# Computed interface changes in a nanobody against an archaeal DUF424 protein

A glutamate in a strand of the target gives this binding site its most distinctive handle: a negative charge beside hydrophobic neighbors. The target is a DUF424 domain-containing protein from Parvarchaeum, and the binder is a nanobody. The structures and the effects on binding are all computed; they are presumably reasonable guesses, not measurements.

Target sequence: MAFSMKIHNKGESNEIIAVCDSALLGKTLNDDEKEIEFLVSPDFYGNETLEWDEIKIALIRGSNINIIGNDVVELASKEGIINQNNTIDINGIKHAQVYVI

Starting binder sequence: EVQLQASGGGLVQAGGSLRLSCAASGRTFSSYNMAWFRQAPGKEREFVTAIKGFGGMKSYTDSVKGRFTISRDNAKNTVYLEMNSLKPEDTAVYYCATGGEYRLNVRFDADEVKYWGQGTQVTVSS

The predicted pose of the binder on its target:
């Protein structure tokens, strides 16, 4: 399993850690029932091939997280990084966010 | 605390194109989910399209999908609506709106709007 990560606004109060399953990079997810169109853009998620151990520490320590992909969501859930109530499904692909207000 | 100003409306022939802009005030614009709604004469305001604050997830109502494109420029605190292949049925006052910060769901209903902009008239003649 491979992942991509990009940290936005690093060191600022609005820092966001964006992670996706690498297989999703560049793909557009469409869910007609929910009326969702979502490009898994390298501009937001980076363009990396990283192992879970390389990203887990950043996700545990981060306050604001945006993740997409069934693999990253499953692993983050097992580590207690995300709450099931903070997930949505986009045509079979899970997406989760954690934000500190 | 957020002020929204929509512009770019006008009169256009059927099949034509228009681009609407919505300028926003506030330093947390990049985290705000933004939307366009419209209200035709004698009808309720209806959802048209939305764009999520982070990640750029979008939603379109069926009647505009493939014809309208929402986008945002966080450096300019601006949301755009590119309208192509316009039909007389698209005639309405268009409102930009925000449902607030950090929403998980990209789409939000009119009763969930936190701040409305002033409307801009779009008229499509046949």
């Amino acid at each position: 399993m491979a992942f991509s990560m990009k940290i936005h606004n690093k060191g600022e109060s609005n820092e966001i850690i964006a992670v996706c399953d690498s297989a999703l990079l560049g793909k557009t997810l469409n869910d007609d029932e929910k009326e969702i169109e979502f490009l898994v853009s390298p501009d937001f998620y980076g363009n990396e091939t990283l192992e879970w151990d390389e990203i887990k520490i950043a996700l545990i320590r981060g306050s604001n997280i945006n993740i997409i992909g069934n693999d990253v969501v499953e692993l983050a859930s097992k580590e207690g990084i995300i709450n099931q109530n903070n997930t949505i499904d986009i045509n079979g692909i899970k997406h989760a966010q954690v934000y500190v207000i | 605390e957020v002020q929204l100003q929509a512009s770019g409306g006008g009169l256009v022939q059927a099949g034509g194109s228009l681009r609407l802009s919505c300028a926003a005030s506030g330093r947390t614009f990049s985290s705000y989910n933004m939307a366009w709604f419209r209200q035709a004469p004698g009808k309720e305001r209806e959802f048209v399209t939305a764009i999520k604050g982070f990640g750029g997830m979008k939603s379109y109502t069926d009647s505009v999908k493939g014809r309208f494109t929402i986008s945002r420029d966080n450096a300019k605190n601006t949301v755009y609506l590119e309208m192509n292949s316009l039909k007389p049925e698209d005639t309405a006052v268009y409102y930009c709106a925000t449902g607030g910060e950090y929403r998980l769901n990209v789409r939000f209903d009119a009763d969930e709007v936190k701040y409305w902009g002033q409307g801009t008239q779009v008229t499509v003649s046949s």

Numbering is sequential along each chain, not an antibody scheme.

The glutamate is target E35. In the starting model, binder R107 (CDR3) forms a salt bridge with it, S59 (CDR2) hydrogen-bonds to its backbone, and framework Y60 pairs with it backbone to backbone. Nearby, binder K65 forms a salt bridge with target D32. The hydrophobic part of the interface comes from binder F54 and M57 in CDR2 and Y102 and L104 in CDR3. Each variant below is compared with the baseline, the best design so far.

## 1. F54→A and L104→F

Predicted binding change for F54→A with L104→F: a large decrease. The baseline stays. There, F54 packs on target I16, F44 and Y99, while L104 packs on N86, T87, I88 and Q97. The variant's predicted pose is too uncertain to give new contacts. Alanine is probably too small to replace phenylalanine's packing, though the two changes are not separated.

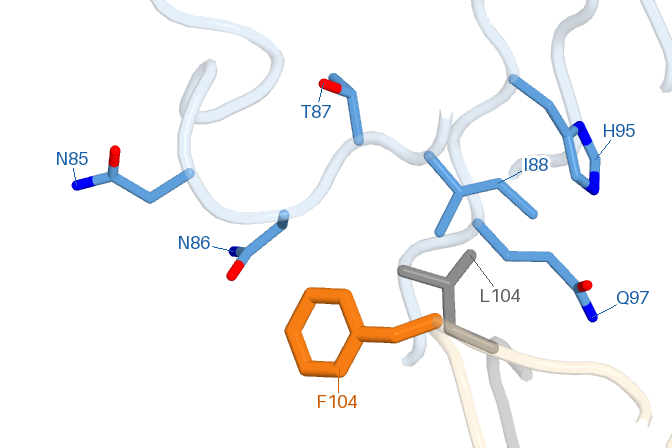
L104→F up close, with the old side chain gray, the new one orange, and target residues N85, N86, T87, I88, H95 and Q97 blue. Here and below, any dashes link polar atoms that lie close in one sampled model; a bond that most other predictions lack is treated as absent in the text.

## 2. F54→I and R103→I

Quick pass on F54→I in CDR2 with R103→I in CDR3: predicted to hurt binding badly. The baseline is kept. F54 packs on target I16, F44 and Y99, whereas R103 only grazes Q97. No reliable contacts can be read for either isoleucine. Isoleucine lacks the flat aromatic ring of phenylalanine, which may matter beside F44 and Y99.

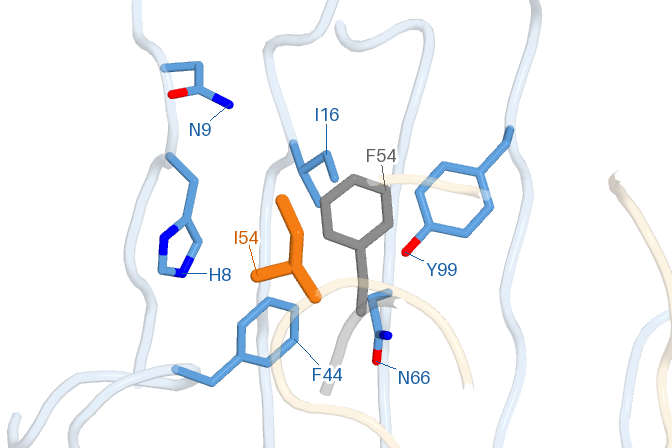
F54→I, shown with target residues H8, N9, I16, F44, N66 and Y99.

## 3. G55→A and Y102→F

Binding to the target after G55→A (CDR2) and Y102→F (CDR3): predicted to be about unchanged, tentatively. Neither change is carried forward. G55 lies near target F38, L39 and F44 with little contact; A55 packs on F38 and F44. F102 keeps the packing of Y102 on Y99 and adds I101. The hydroxyl lost from Y102 has no recorded hydrogen bond, so its removal plausibly costs little.

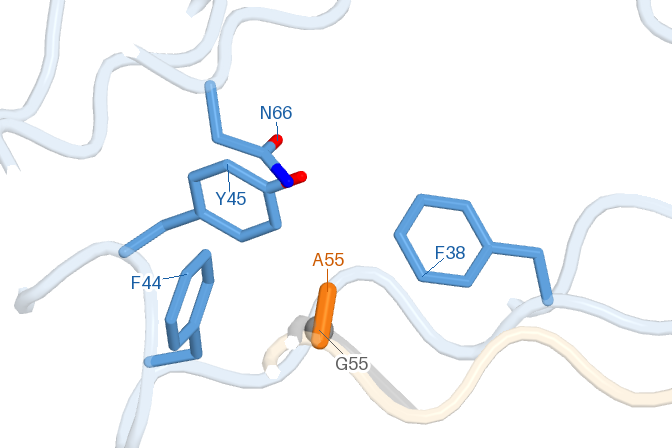
G55→A, shown with target residues F38, F44, Y45 and N66.

## 4. K52→Q, Y102→P and N105→Y

Swapping in K52→Q (CDR2) with Y102→P and N105→Y (both CDR3) is predicted to leave a plainly stronger binder of the target. All three changes enter the baseline. Q52 keeps the hydrogen bonds to target H95 and Q97, and P102 still packs on Y99. N105 merely brushes I88, but Y105 packs on K34, I36 and I88 and hydrogen-bonds to the backbone of K34. Tyrosine's larger, aromatic side chain may contribute to the gain. Elsewhere, S31 gains packing on Y99 and G56 gains backbone pairing with L39, while M57 loses I90 and Y60 loses its pairing with E35.

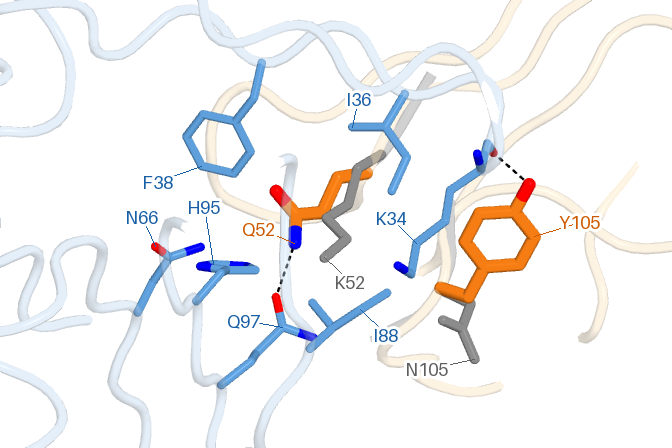
K52→Q and N105→Y, shown with target residues K34, I36, F38, N66, I88, H95 and Q97.

## 5. S31→T, F54→L, G99→R and F108→M

Predicted binding change for S31→T (CDR1), F54→L (CDR2), G99→R and F108→M (both CDR3): a plain increase. All four join the baseline. L54 keeps the packing on target I16 and F44 and the backbone hydrogen bond to N66, but gives up Y99. T31 also loses the packing on Y99 that S31 had. Positions 99 and 108 have no steady target contact before or after. With M57 losing H95, L104 losing N86 and Y105 losing K34, the contacts do not explain the gain.

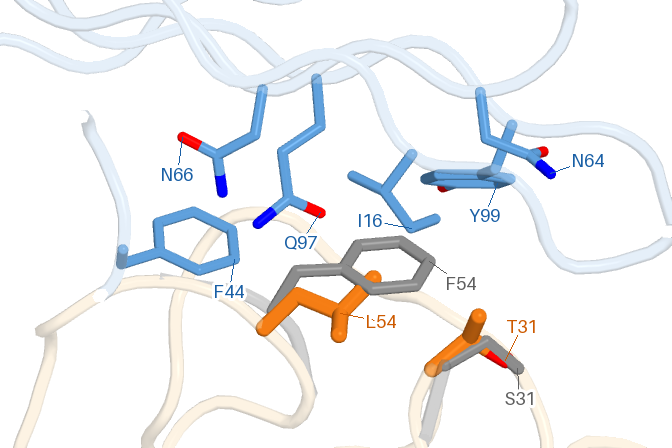
S31→T and F54→L, shown with target residues I16, F44, N64, N66, Q97 and Y99.

## 6. N33→D, G100→T, A110→L and K114→D

Quick pass on N33→D in CDR1 with G100→T, A110→L and K114→D in CDR3: predicted to help binding plainly. All four changes are carried forward. None of these positions steadily touches the target, before or after. Elsewhere, M57 gains packing on target H95 but loses I36, and L104 regains N86. Q52 loses its hydrogen bond to H95, and L54 loses its backbone bond to N66. This mixed exchange leaves the improvement unexplained.

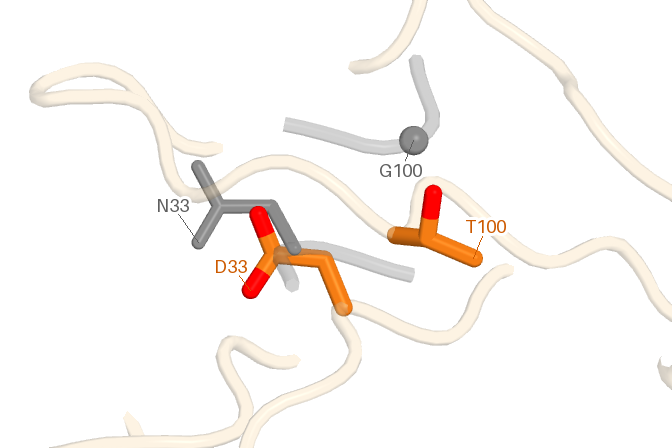
N33→D and G100→T, with no target residue close enough to be drawn.

## 7. G55→V, P102→K and L104→H

Binding to the target after G55→V (CDR2), P102→K and L104→H (both CDR3): predicted to be much reduced, tentatively. The baseline remains. V55 gains packing on target F38, F44 and Y45, K102 keeps Y99, and S59 adds packing on E35. L104, however, packs on N86, I88 and Q97, while H104 retains only Q97. Histidine's greater polarity may suit the surface around I88 poorly.

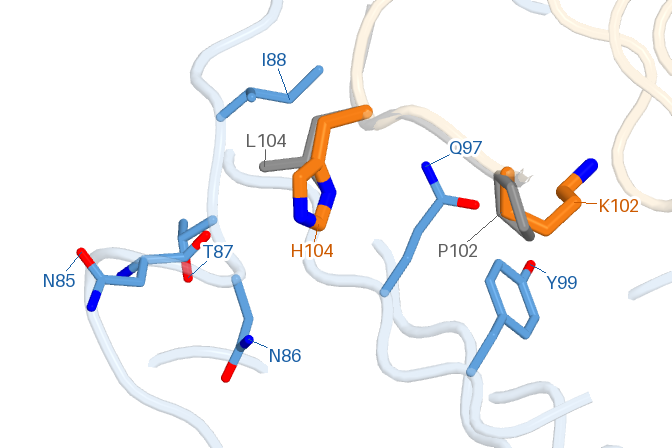
P102→K and L104→H, shown with target residues N85, N86, T87, I88, Q97 and Y99.

## 8. L54→I, G55→R and P102→L

Swapping in L54→I and G55→R (CDR2) with P102→L (CDR3) is predicted to leave a far weaker binder of the target. None is kept. In the baseline, L54 packs on target I16 and Y99, P102 packs on Y99, and G55 sits near F38, L39, F44 and N66. The variant's placement is unreliable, so its contacts are unknown. Arginine's bulk and charge may fit badly where glycine lies beside phenylalanines.

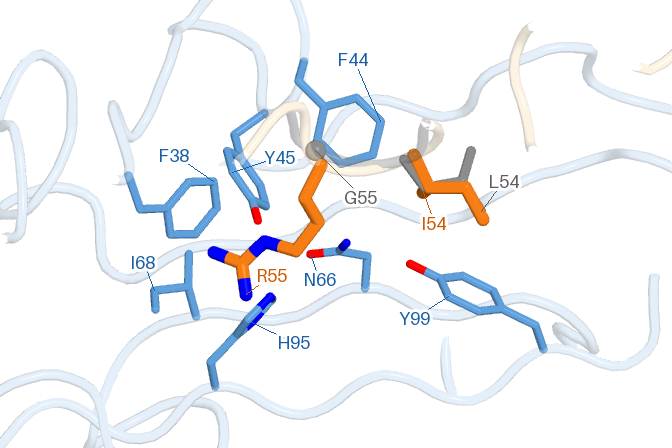
L54→I and G55→R laid onto the earlier design's pose, shown with target residues F38, F44, Y45, N66, I68, H95 and Y99.

## 9. S59→N, R103→K, L104→F and R107→Q

Predicted binding change for S59→N (CDR2) with R103→K, L104→F and R107→Q (all CDR3): a large decrease. The baseline is unchanged. It has S59 hydrogen-bonded to the backbone of target E35, R107 in a salt bridge with E35, L104 packed on N86, I88 and Q97, and R103 grazing Q97. The new pose is unsettled. Glutamine is uncharged and cannot replace the salt bridge, a likely part of the loss.

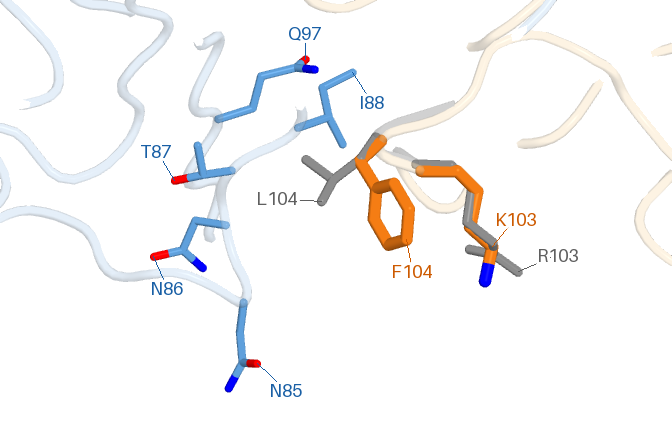
R103→K and L104→F laid onto the earlier design's pose, shown with target residues N85, N86, T87, I88 and Q97.

## 10. Q52→G, L54→Y, M57→L and L104→Y

Quick pass on Q52→G, L54→Y and M57→L in CDR2 with L104→Y in CDR3: predicted to hurt binding badly. No change is retained. In the baseline, L54 packs on target I16 and Y99, M57 on F38 and H95, and L104 on N86, I88 and Q97; Q52 barely reaches Q97. The model settles on no dependable arrangement for the variant. Tyrosine may be too bulky for leucine's place at 104.

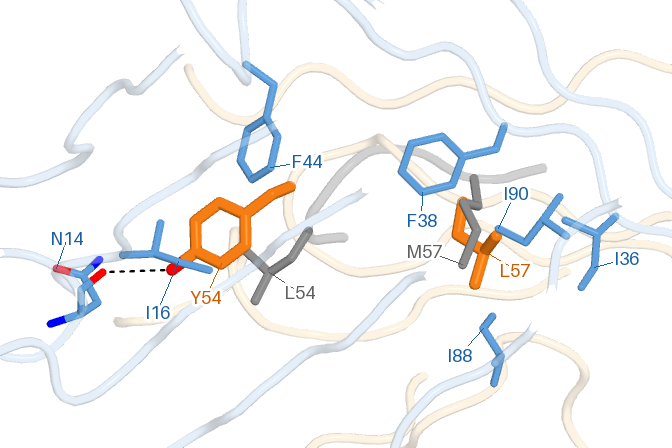
L54→Y and M57→L, shown with target residues N14, I16, I36, F38, F44, I88 and I90.

## 11. L54→V, K58→F, P102→I and R107→F

Binding to the target after L54→V and K58→F (CDR2) with P102→I and R107→F (CDR3): predicted to be much reduced, tentatively. The baseline holds. Its L54 packs on target I16 and Y99, P102 packs on Y99, K58 pairs with E37 through backbone atoms, and R107 bridges to E35. The replacements have no trustworthy contacts. Phenylalanine carries no charge to answer E35, which may explain part of the drop.

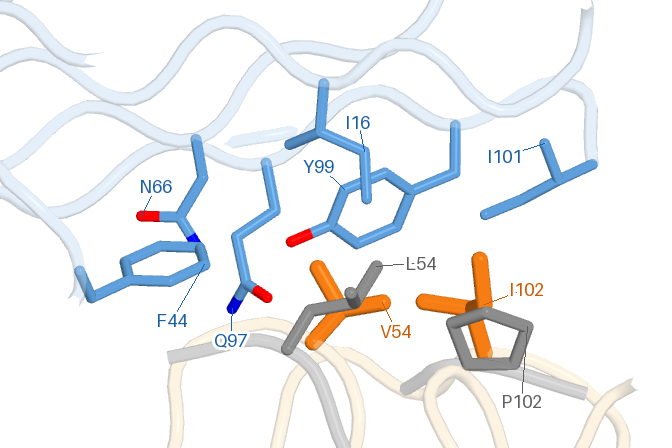
L54→V and P102→I laid onto the earlier design's pose, shown with target residues I16, F44, N66, Q97, Y99 and I101.

## 12. G55→E, R103→K and R107→K

Swapping in G55→E (CDR2) with R103→K and R107→K (CDR3) is predicted to leave a far weaker binder of the target. The baseline stays. Yet E55 packs on target F38 and F44 and hydrogen-bonds to N66 and Q97, while K107 keeps the salt bridge with E35. K103 still only grazes Q97. L54 even gains F44, and P102 gains I101. These contacts do not explain the loss; a charge placed beside phenylalanines may be costly.

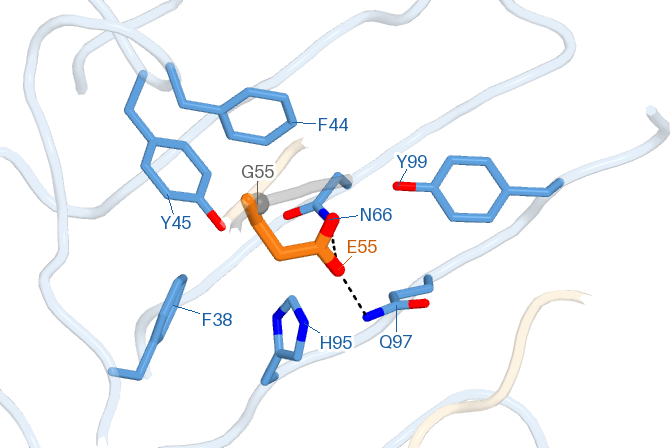
G55→E, shown with target residues F38, F44, Y45, N66, H95, Q97 and Y99.

## 13. G55→A, K58→L, L104→S and V106→L

Predicted binding change for G55→A and K58→L (CDR2) with L104→S and V106→L (CDR3): a large decrease. Nothing is carried forward. The baseline has L104 packed on target N86, I88 and Q97, K58 paired with the backbone of E37, G55 near F38 and F44, and V106 just touching I36. The variant's own contacts cannot be resolved. Serine is small and polar, probably a poor substitute for leucine against I88.

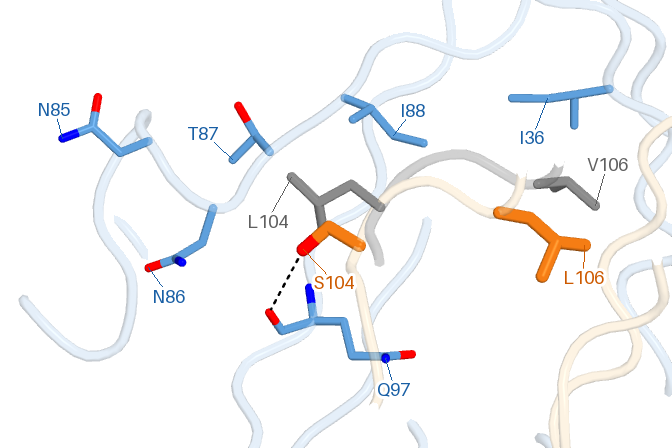
L104→S and V106→L, shown with target residues I36, N85, N86, T87, I88 and Q97.

## 14. T31→S, Q52→W, K58→R and S59→L

Quick pass on T31→S in CDR1 with Q52→W, K58→R and S59→L in CDR2: predicted to hurt binding badly. The baseline is retained. There, T31 packs on target I101, Q52 barely meets Q97, K58 pairs with E37 through the backbone, and S59 hydrogen-bonds to the backbone of E35. The variant has no clear pose. Leucine's side chain cannot make the hydrogen bond of S59, a plausible contributor.

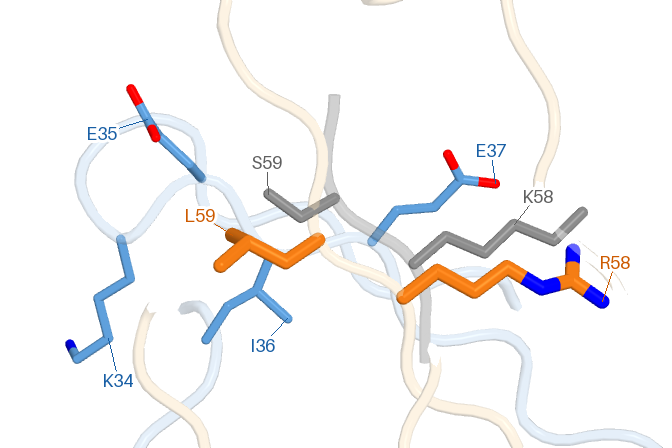
K58→R and S59→L, shown with target residues K34, E35, I36 and E37.

## 15. G55→Y and V106→Y

Binding to the target after G55→Y (CDR2) and V106→Y (CDR3): predicted to be much reduced, tentatively. Both changes are dropped. G55 sits close to target F38, L39, F44 and N66 without firm packing, and V106 lightly touches I36. Neither tyrosine has a confidently predicted position. Both are far larger than the residues they replace, so crowding is a reasonable inference.

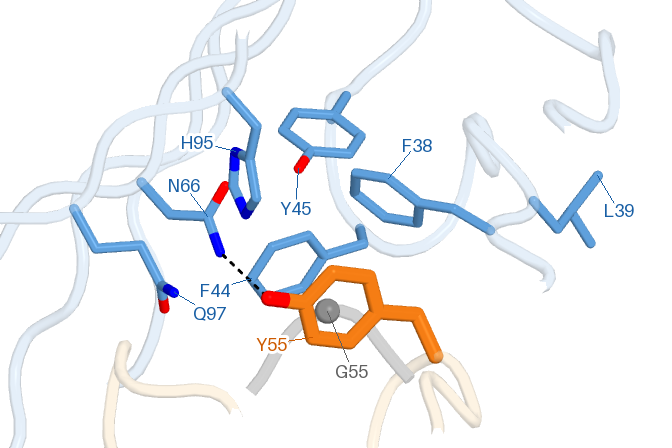
G55→Y, shown with target residues F38, L39, F44, Y45, N66, H95 and Q97.

## 16. T28→G and V106→A

Swapping in T28→G (CDR1) and V106→A (CDR3) is predicted to leave a far stronger binder of the target. Both changes enter the baseline. Position 28 has no steady target contact before or after, and A106 loses the light touch of V106 on I36. Meanwhile M57 and Y105 gain packing on I36, and the backbone of L104 gains a hydrogen bond to Q97. M57 loses H95, and L104 no longer packs on Q97. The smaller alanine may make room at I36, but the changes were not tested apart.

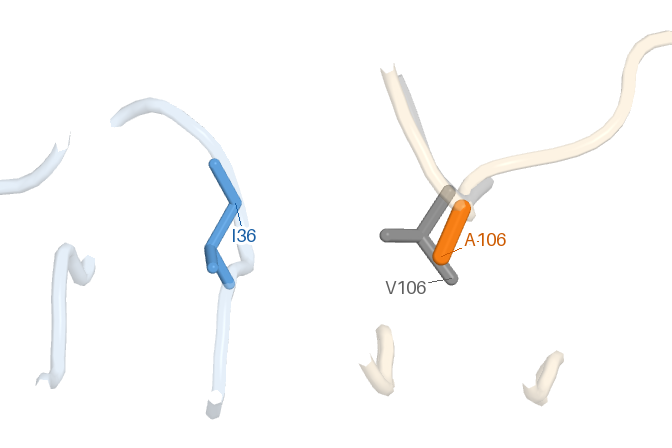
V106→A, shown with target residue I36.

## 17. L54→M and G55→P

Predicted binding change for L54→M and G55→P, neighbors in CDR2: a large decrease. The baseline stands. L54 packs on target I16 and Y99; M54 packs on H8, I16 and F44 instead. P55 packs on F38 and F44, where G55 has only slight contact, while T31 loses I101. The added packing does not explain the weaker prediction.

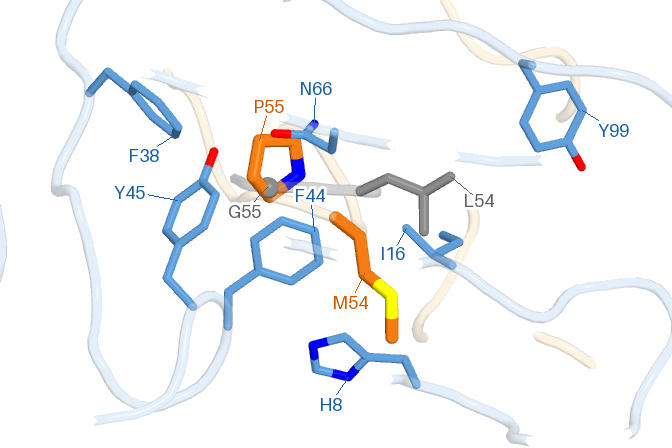
L54→M and G55→P, shown with target residues H8, I16, F38, F44, Y45, N66 and Y99.

## The best design

The best design is the baseline set by T28→G and V106→A, together with every earlier change carried forward. It is predicted to bind far more strongly than the start, with a confident modelled interface.

Final binder sequence: EVQLQASGGGLVQAGGSLRLSCAASGRGFSTYDMAWFRQAPGKEREFVTAIQGLGGMKSYTDSVKGRFTISRDNAKNTVYLEMNSLKPEDTAVYYCATRTEPRLYARMDLDEVDYWGQGTQVTVSS

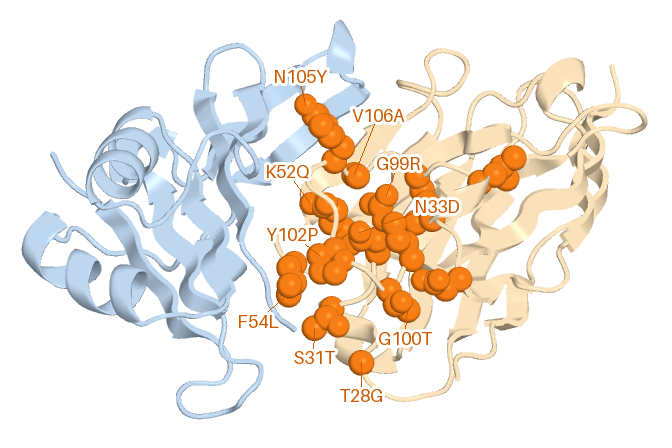
The whole final complex, with the target pale blue, the binder pale orange, and side chains that differ from the start shown as orange spheres.

## What this target wants from a binder

The predictions favor a hydrophobic CDR2 and CDR3 surface flanked by polar and charged anchors. At 54, leucine packs on target I16 and Y99; alanine, isoleucine, valine, tyrosine and methionine all appear in much weaker variants. At 104, leucine serves N86 and I88, while phenylalanine, tyrosine, histidine and serine fare badly. M57 packs on I36 and F38, and Y105 adds an aromatic side chain against K34, I36 and I88. Proline at 102 suits Y99 in the best design; lysine, leucine and isoleucine occur only in losing combinations.

Around E35, the predictions favor keeping R107 for its charge and S59 for its hydrogen bond. Even lysine at 107, which preserves the salt bridge, comes with a large loss, though other changes accompany it. K65 opposite D32 is untested, as is D62, whose negative charge lies close to E35.

Small residues look safest at 55 and 106. Glycine at 55 is the cautious choice: alanine was neutral in one combination and part of a large loss in another, and larger or charged residues all accompanied large losses. At 106, alanine accompanies the largest gain, while leucine and tyrosine accompany losses. Since every variant combines changes, these are preferences for whole combinations, not proven effects of single residues. Added contacts alone are also a poor guide: several variants gained packing or hydrogen bonds and were still predicted to bind far more weakly.